# Side-chain swaps in a minibinder against a mycobacterial cell entry protein

The target was the mammalian cell entry protein from the Mycobacterium simiae complex.

Target sequence: MVASASLGASGYMVWQHHTAVHNRQLAAEFTAAARQAVSALMSIDPDHAKESVQRMIDTSTGDQKNQLSVLSLLIVKKAEESKVGSNVTVEAVAVESLSENSGVVLVAVKTAPFGPDNAKPPPALFRLNVNMDREGGQLKMSKVDFLS

Starting binder: MEEILREYRAKVEEAARRGDNEAVVKIMDETIDRAFREAKSLSEFVWAYNNILLIALEVLAKRSNQ

Predicted starting complex, target first:
């Protein structure tokens, strides 16, 4: 009886450890994917506008991917015409909810605009709520809401 | 700039309800041009551009869910 109880307690502790490790790994995966997808969505290099937009599409899935495909030529056109671009720094990421294949992530991001005149204006901060869905083993962004 | 975005949202919501993707693109194009002319800094323009893009994605997603 004592030996059986000790083995059961040890098995339960090992199982809890594996579950906790998996949950931390999952949260880290969603955090990294959200960082990448938001950076791609809000970064644009006017000298490589088509590549910038392709990255937006490639980090998106579902309806957002289709919507970006519809908007892609306009985004390229405006970047090339204006010569205005944006560099992105993700300031904070917090997982709001997650499961194996989907999750909601909050992202605070700074956008640092640049243009042809070497101006260095102050960056703007955005707070976003993003839905991440797994597509073919990869997490991609399916929805974005602008919070501020 | 806030009023520009408010007018923009109303226009693209109506176009999206009709399923008129060409109108959505045209309204975005015109609104980005207006933002570029009226922005007082690159920061204001990029802020406006990101709002214009994010609103378009939101509005098109609502149509898909209906």
């Amino acid at each position: 009886m004592v030996a059986s109880a000790s083995l059961g307690a040890s098995g339960y502790m090992v199982w809890q450890h594996h579950t906790a490790v998996h949950n931390r790994q999952l949260a880290a995966e969603f955090t990294a994917a959200a960082r990448q997808a938001v950076s791609a969505l809000m970064s644009i290099d006017p000298d490589h506008a088509k590549e910038s937009v392709q990255r937006m599409i490639d980090t998106s899935t579902g309806d957002q991917k289709n919507q970006l495909s519809v908007l892609s030529l306009l985004i390229v056109k405006k970047a090339e015409e204006s010569k205005v671009g944006s560099n992105v720094t993700v300031e904070a990421v917090a997982v709001e909810s997650l499961s194996e294949n989907s999750g909601v992530v909050l992202v605070a991001v700074k956008t640092a605009p640049f243009g042809p005149d070497n101006a260095k204006p102050p960056p703007a901060l955005f707070r976003l709520n993003v839905n991440m869905d797994r597509e073919g083993g990869q997490l991609k962004m399916s929805k974005v809401d602008f919070l501020s | 700039m806030e009023e520009i975005l408010r007018e923009y949202r109303a226009k693209v919501e109506e176009a999206a309800r009709r399923g008129d993707n060409e109108a959505v693109v045209k309204i975005m194009d015109e609104t980005i041009d207006r933002a570029f002319r009226e922005a007082k800094s690159l920061s204001e323009f990029v802020w406006a551009y990101n709002n214009i893009l994010l609103i378009a994605l939101e509005v098109l997603a609502k149509r898909s869910n209906q």

All structures and binding effects described here were predicted by computer, and none was measured.

## L42M + N50H

We began in the binder's third helix, where L42 lay against target V84, P113, F114 and P121, and N50 against target M42 and F126. The complex bearing L42M + N50H was predicted to be tighter than the starting one.

The methionine traded target F114 for G115. The histidine kept its predecessor's partners, reached target T111 and hydrogen-bonded to the backbone of target M42. That bond may have helped, though the swaps were not separated. This variant became our template, the design on which further swaps were made.

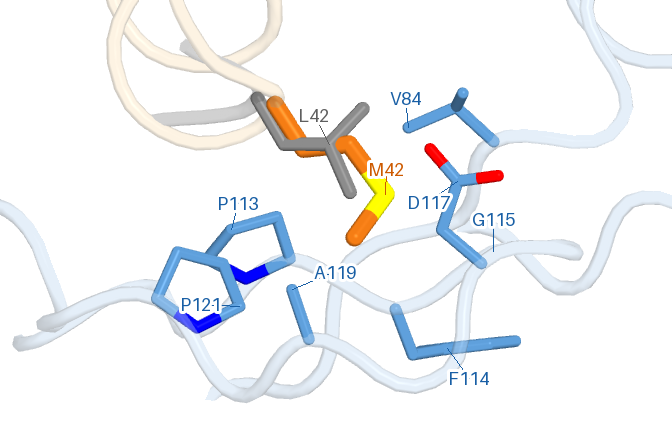
L42M beside target V84, P113, G115 and P121, with the old side chain gray, the new one orange and target residues blue. Throughout, dashed lines are the polar contacts of just the one model drawn; the discussion ignores those that don't recur across predictions.

## N21D + N51A

Binder N21 only grazed target V70, and N51 was similarly marginal at target F126 and F146. Binding-wise, the N21D + N51A variant was predicted to be about unchanged.

Both replacements stayed on the fringe, so there was probably little to gain or lose. We kept the template.

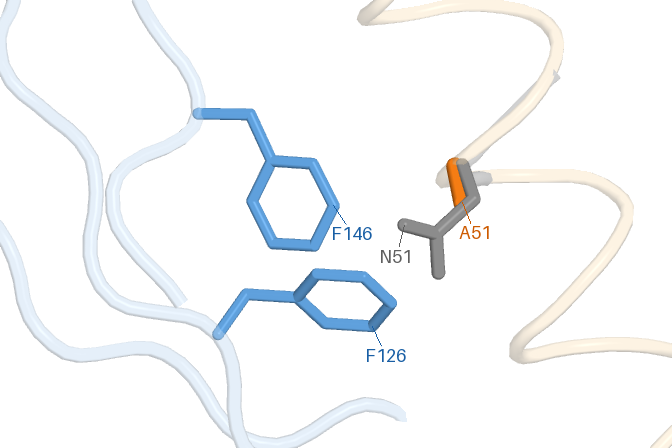
N51A near target F126 and F146.

## M28T + S43N

Binder M28 rested on target L71 and L74, while S43 hydrogen-bonded to the backbone of target P122. According to the prediction, the M28T + S43N variant bound worse than the template.

The shorter threonine reached only L74, and the asparagine met target P121 without making the hydrogen bond. Either loss could have mattered, and the pair was dropped.

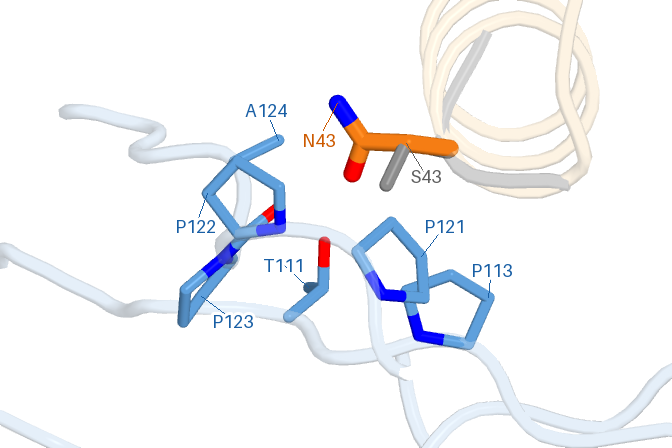
S43N near target P113, P121 and P122.

## A39S + S43N

Here the swap at S43, the partner of target P122, came with one at A39, a binder loop residue with no stable target contact. With A39S + S43N installed, the design was expected to be a roughly equivalent binder, and the template stood.

S39 stayed clear of the target. N43 retained the P122 bond and touched target P113 and P121. Asparagine therefore seemed acceptable here, casting suspicion on M28T in the previous variant.

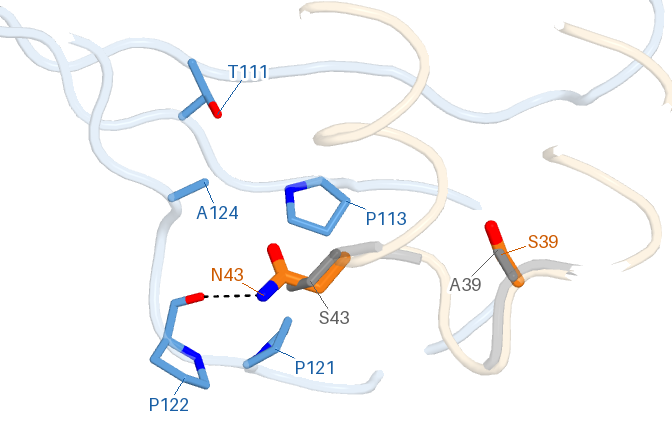
S43N and A39S, shown with target P113, P121 and P122.

## S43N + L54M

Next, the swap at S43, still bonded to target P122, was paired with one at L54, which nestled among target M42, F126, V144 and F146. When S43N + L54M was applied, the modelled interaction strengthened.

The binder shifted. M54 touched only F126, while N43 met target A119 and bonded to the backbone of K120. Binder M42 reached target P116 and A119, and binder V25 reached target V70. Binder M28 left target L71 and F36 left target S82, but binder D33 also escaped the like charge of target E81.

The gain may have come from this reseating. Since S43N had not helped before, L54M or the combination was the likelier cause. This became the template.

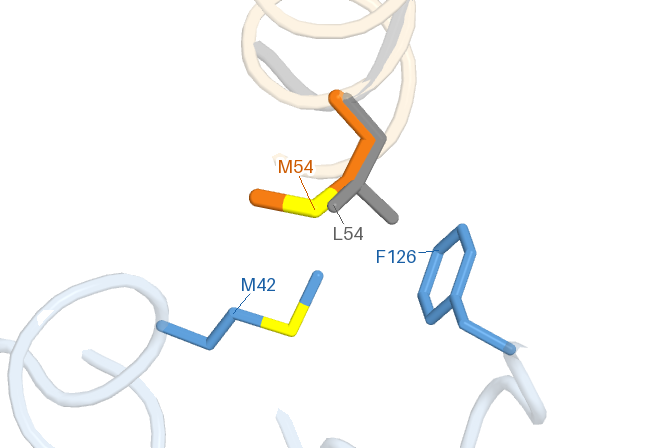
L54M beside target M42 and F126, with the old binder overlaid on the new pose.

## M42F + H50F

Binder M42 now leaned on target P116 and A119, while H50 touched target P113 and hydrogen-bonded to T111. M42F + H50F rendered the modelled binder far less sticky.

F42 settled against target V84, P113, F114 and P121, and F50 touched only target M42. Phenylalanine's side chain cannot form histidine's bond to T111, a plausible cost. The template stayed.

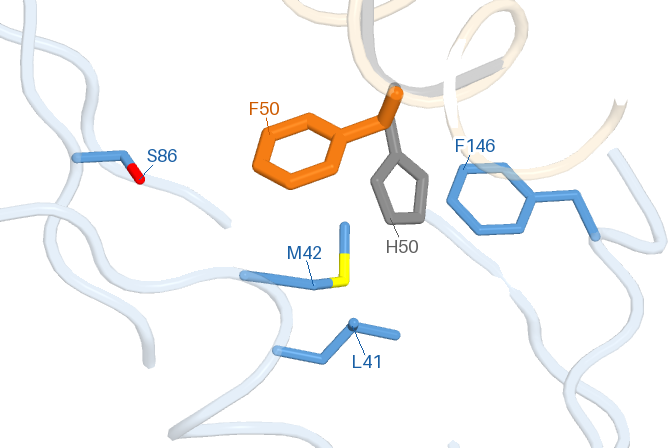
H50F among target L41, M42, S86 and F146, with the old binder overlaid on the new pose.

## M42A + H50N

The same binder positions, facing target P116 and A119 and target T111 and P113, then received smaller side chains. The complex bearing M42A + H50N was predicted to be much looser than the template's.

A42 touched only target P113, and N50 lay against target M42 and F126 with no T111 bond. The binder moved, bringing its D33 back near target E81. Histidine may have helped hold the template's pose, and we discarded this pair.

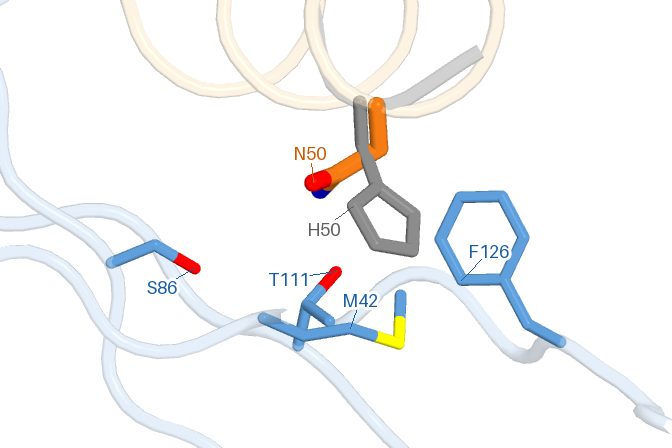
H50N near target M42, T111 and F126, with the old binder overlaid on the new pose.

## L57F + N65F

Binder L57 touched target F146, and N65 hydrogen-bonded to target K143. Binding-wise, the L57F + N65F variant came out about the same in the prediction.

F57 spread across target L41, L68, L71, I75 and F146. F65 still touched K143 without the bond, and binder S64 lost its bond to target Q67. Added hydrophobic contact may have offset the polar losses. Neither swap was kept.

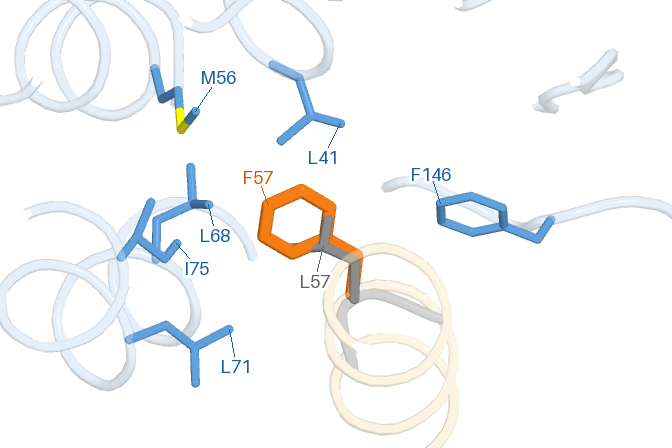
L57F among target L41, L68, L71, I75 and F146.

## V25A + M54Y

Binder V25 covered target V70 and L74, and M54 sat against target F126. According to the prediction, the V25A + M54Y variant bound less well than the template.

A25 merely brushed target L71 and L74. Y54 kept F126 and bonded to the backbone of target M42, but binder H50 lost its snug fit against T111. Lost hydrophobic cover or a crowding tyrosine could explain the decline. The template remained.

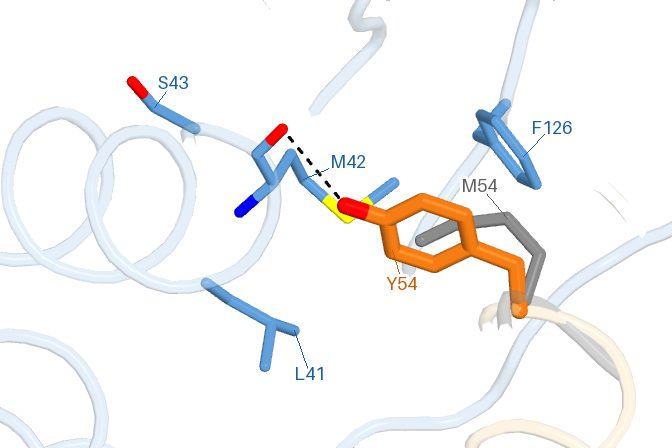
Target M42 and F126 around the M54Y swap.

## M42Y + H50A

We returned to binder M42, against target P116 and A119, and H50, bonded to target T111. With M42Y + H50A installed, the design was expected to be a markedly inferior binder.

Y42 touched target P116 and D117, while A50 kept only P113. Once more a large drop accompanied loss of the T111 bond, although position 42 had again changed too. The pair was set aside.

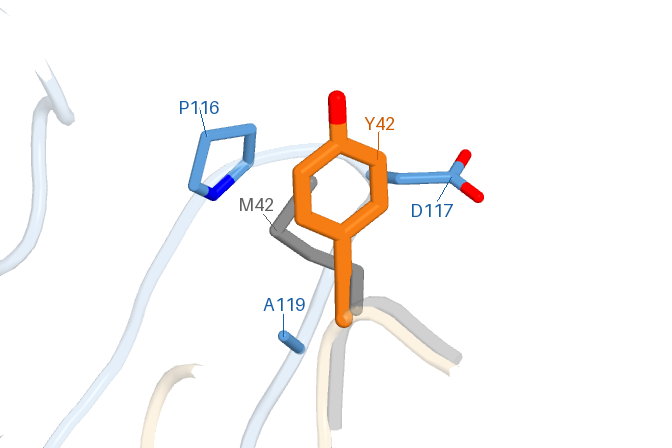
M42Y beside target P116, D117 and A119.

## M42W + S64N

This time binder M42, beside target P116 and A119, changed along with S64, which touched target D63 and bonded to Q67. When M42W + S64N was applied, the modelled interaction persisted essentially unchanged, as did our template.

N64 preserved the Q67 bond. W42 touched target P116 and D117, just as tyrosine had. That tolerance pointed to position 50 as the likelier source of the large drops.

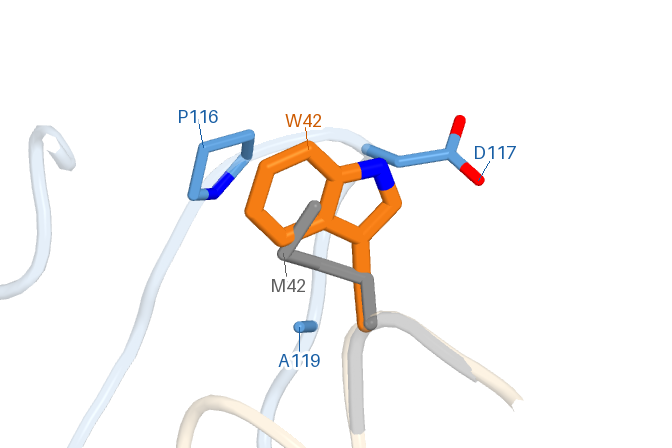
M42W next to target P116, D117 and A119.

## Y49V + N65D

Binder Y49 lay along target K78 and V84 and bonded to the backbone of A79, while N65 bonded to target K143. Y49V + N65D made the binder much less sticky in the prediction.

V49 retained only V84. D65 formed a salt bridge with K143 but sat near the like-charged target D145. Elsewhere, the salt bridge from binder D29 to target K77 disappeared. Losing tyrosine's reach and hydroxyl probably hurt, and the acid may have added to it. We kept neither.

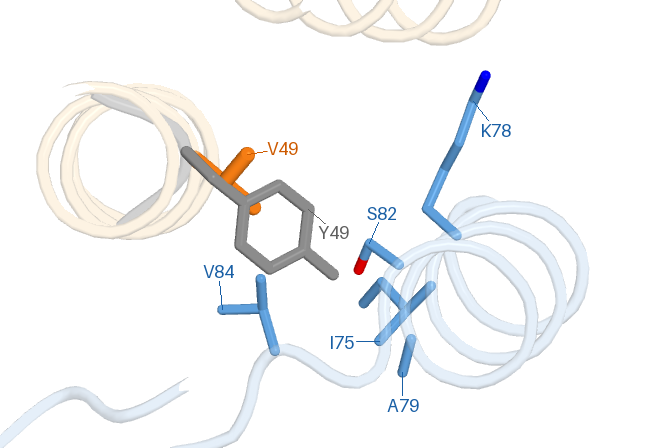
Y49V facing target K78, A79 and V84.

## V46Y + A61Q

Binder V46 fitted among target V84, P113, F114 and P121, while A61 hardly reached target Q67 and V144. The complex bearing V46Y + A61Q was predicted to be far looser than the template's.

Y46 extended along the target's loop and bonded to D117, and Q61 bonded to target Q64. Yet binder M42 lost target P116 and A119, and binder F45 lost target V84. The bulky ring may have displaced its neighbours, despite the new bonds. The template held.

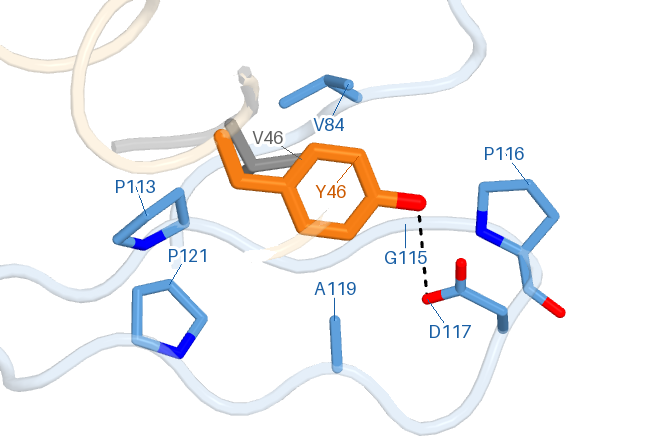
V46Y among target V84, P113, D117, A119 and P121.

## N21K + W47L

Binder N21 touched target V70, and W47 rested on target P121. Binding-wise, the N21K + W47L variant was predicted to be on a par with the template, which we retained.

Both replacements kept those partners, suggesting that neither contact required the original side chain.

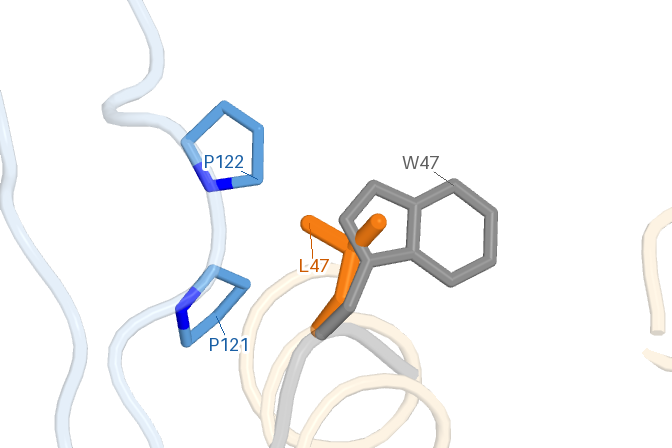
W47L beside target P121 and P122.

## W47F + M54V

Binder W47, on target P121, was then swapped together with M54, on target F126. According to the prediction, the W47F + M54V variant bound far worse than the template.

The binder moved, with F47 on target F126 and V54 on F146. Binder N21 and V25 left target V70, and binder D33 again approached target E81. Since position 47 had accepted leucine, the short, branched valine was the stronger suspect. Both swaps were dropped.

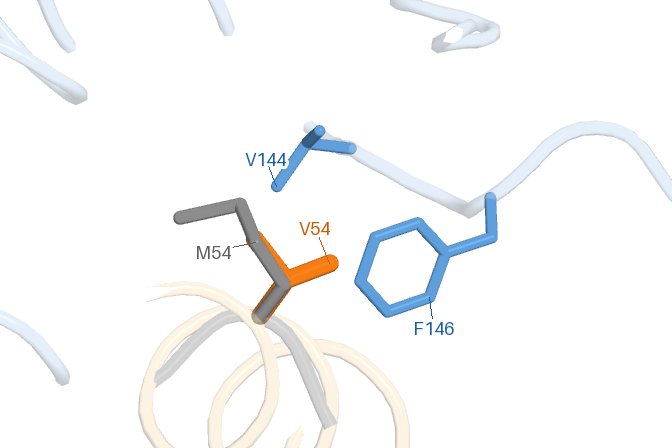
M54V near target V144 and F146, with the old binder overlaid on the new pose.

## M28S + H50Y

Binder M28 touched target L74, and H50 held target T111 and P113. With M28S + H50Y installed, the design was expected to be an inferior binder, so the template stayed.

S28 scarcely reached L74. Y50 kept a T111 bond and added target S86 and F126, though binder D33 neared target E81. The surviving bond may explain why this drop was smaller than with the other replacements of H50. Shortening M28 could also have contributed, as it may have with threonine.

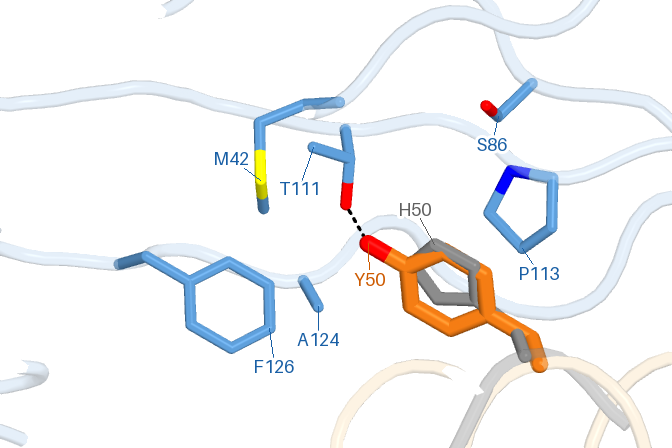
H50Y among target S86, T111, P113 and F126.

## A39S + N51A

Neither binder A39 nor N51 had a lasting target contact in the template. When A39S + N51A was applied, the modelled interaction weakened sharply.

S39 still made no steady contact, and A51 just skimmed target F146. Nevertheless the pose shifted, taking binder M42 off target P116 and putting binder D33 near target E81. Each swap had appeared in a neutral pair on the earlier template, and their own contacts did not explain this result. We left both out.

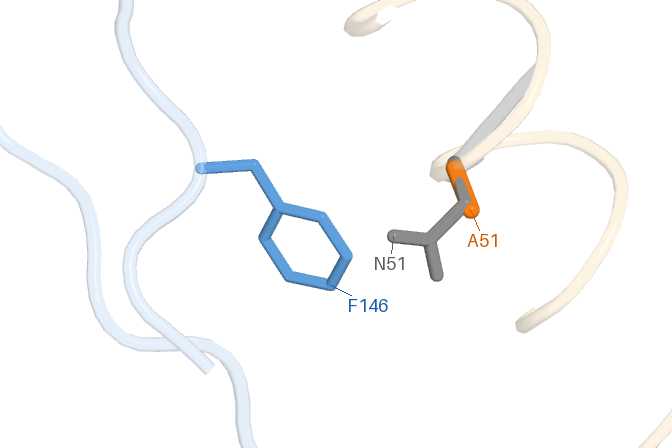
N51A near target F146, with the old binder overlaid on the new pose.

## M42E + L57I

Binder M42 lay against target P116 and A119, and L57 against target F146. M42E + L57I left the modelled binder about as sticky as before.

E42 gave up those contacts and sat near the like-charged target D117. I57 kept F146 and added target L41, perhaps compensating. The template was unchanged.

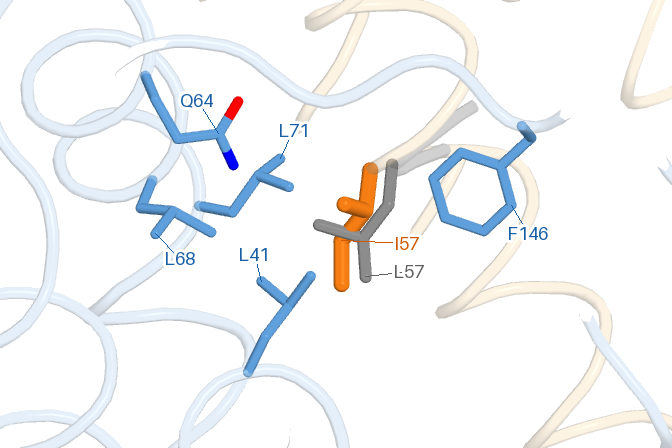
L57I among target L41, L68, L71 and F146.

## The design we ended with

The best design overall carried L42M + N50H + S43N + L54M. It was predicted to bind better than the start, with a confidently modelled interface.

Final binder: MEEILREYRAKVEEAARRGDNEAVVKIMDETIDRAFREAKSMNEFVWAYHNILMIALEVLAKRSNQ

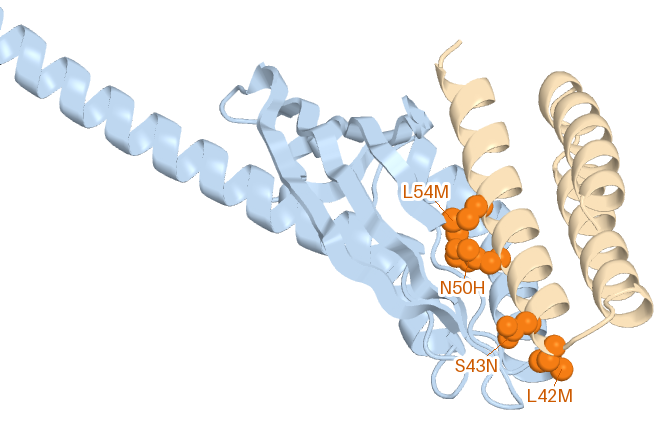
The whole final complex, with the target pale blue, the binder pale orange and side chains that differ from the start as orange spheres.

## What this target wants

Because swaps came in pairs, these preferences remain inferences. In the binder's third helix, the predictions favored histidine at 50, bonded to target T111, and flexible methionine at 54, against target F126. They favored compact valine at 46, between target V84 and the proline-rich loop, and tyrosine at 49, reaching the backbone of target A79. N43 supplied a backbone bond to target K120.

In the binder's second helix, they favored hydrophobic V25 and M28 over target V70 and L74. Binder D29 and D33, never swapped, supplied acids for target K77 and K78. Binder positions 21, 42, 47, 57 and 64 each accepted alternatives in at least one pairing.

The predictions disfavored variants that shortened binder residues 25, 28 or 49, put a bulky ring at 46, or replaced H50 or M54. Poses that returned binder D33 toward target E81 also fared worse. Extra contacts did not guarantee better predicted binding, and even swaps outside the interface could unsettle the modelled pose.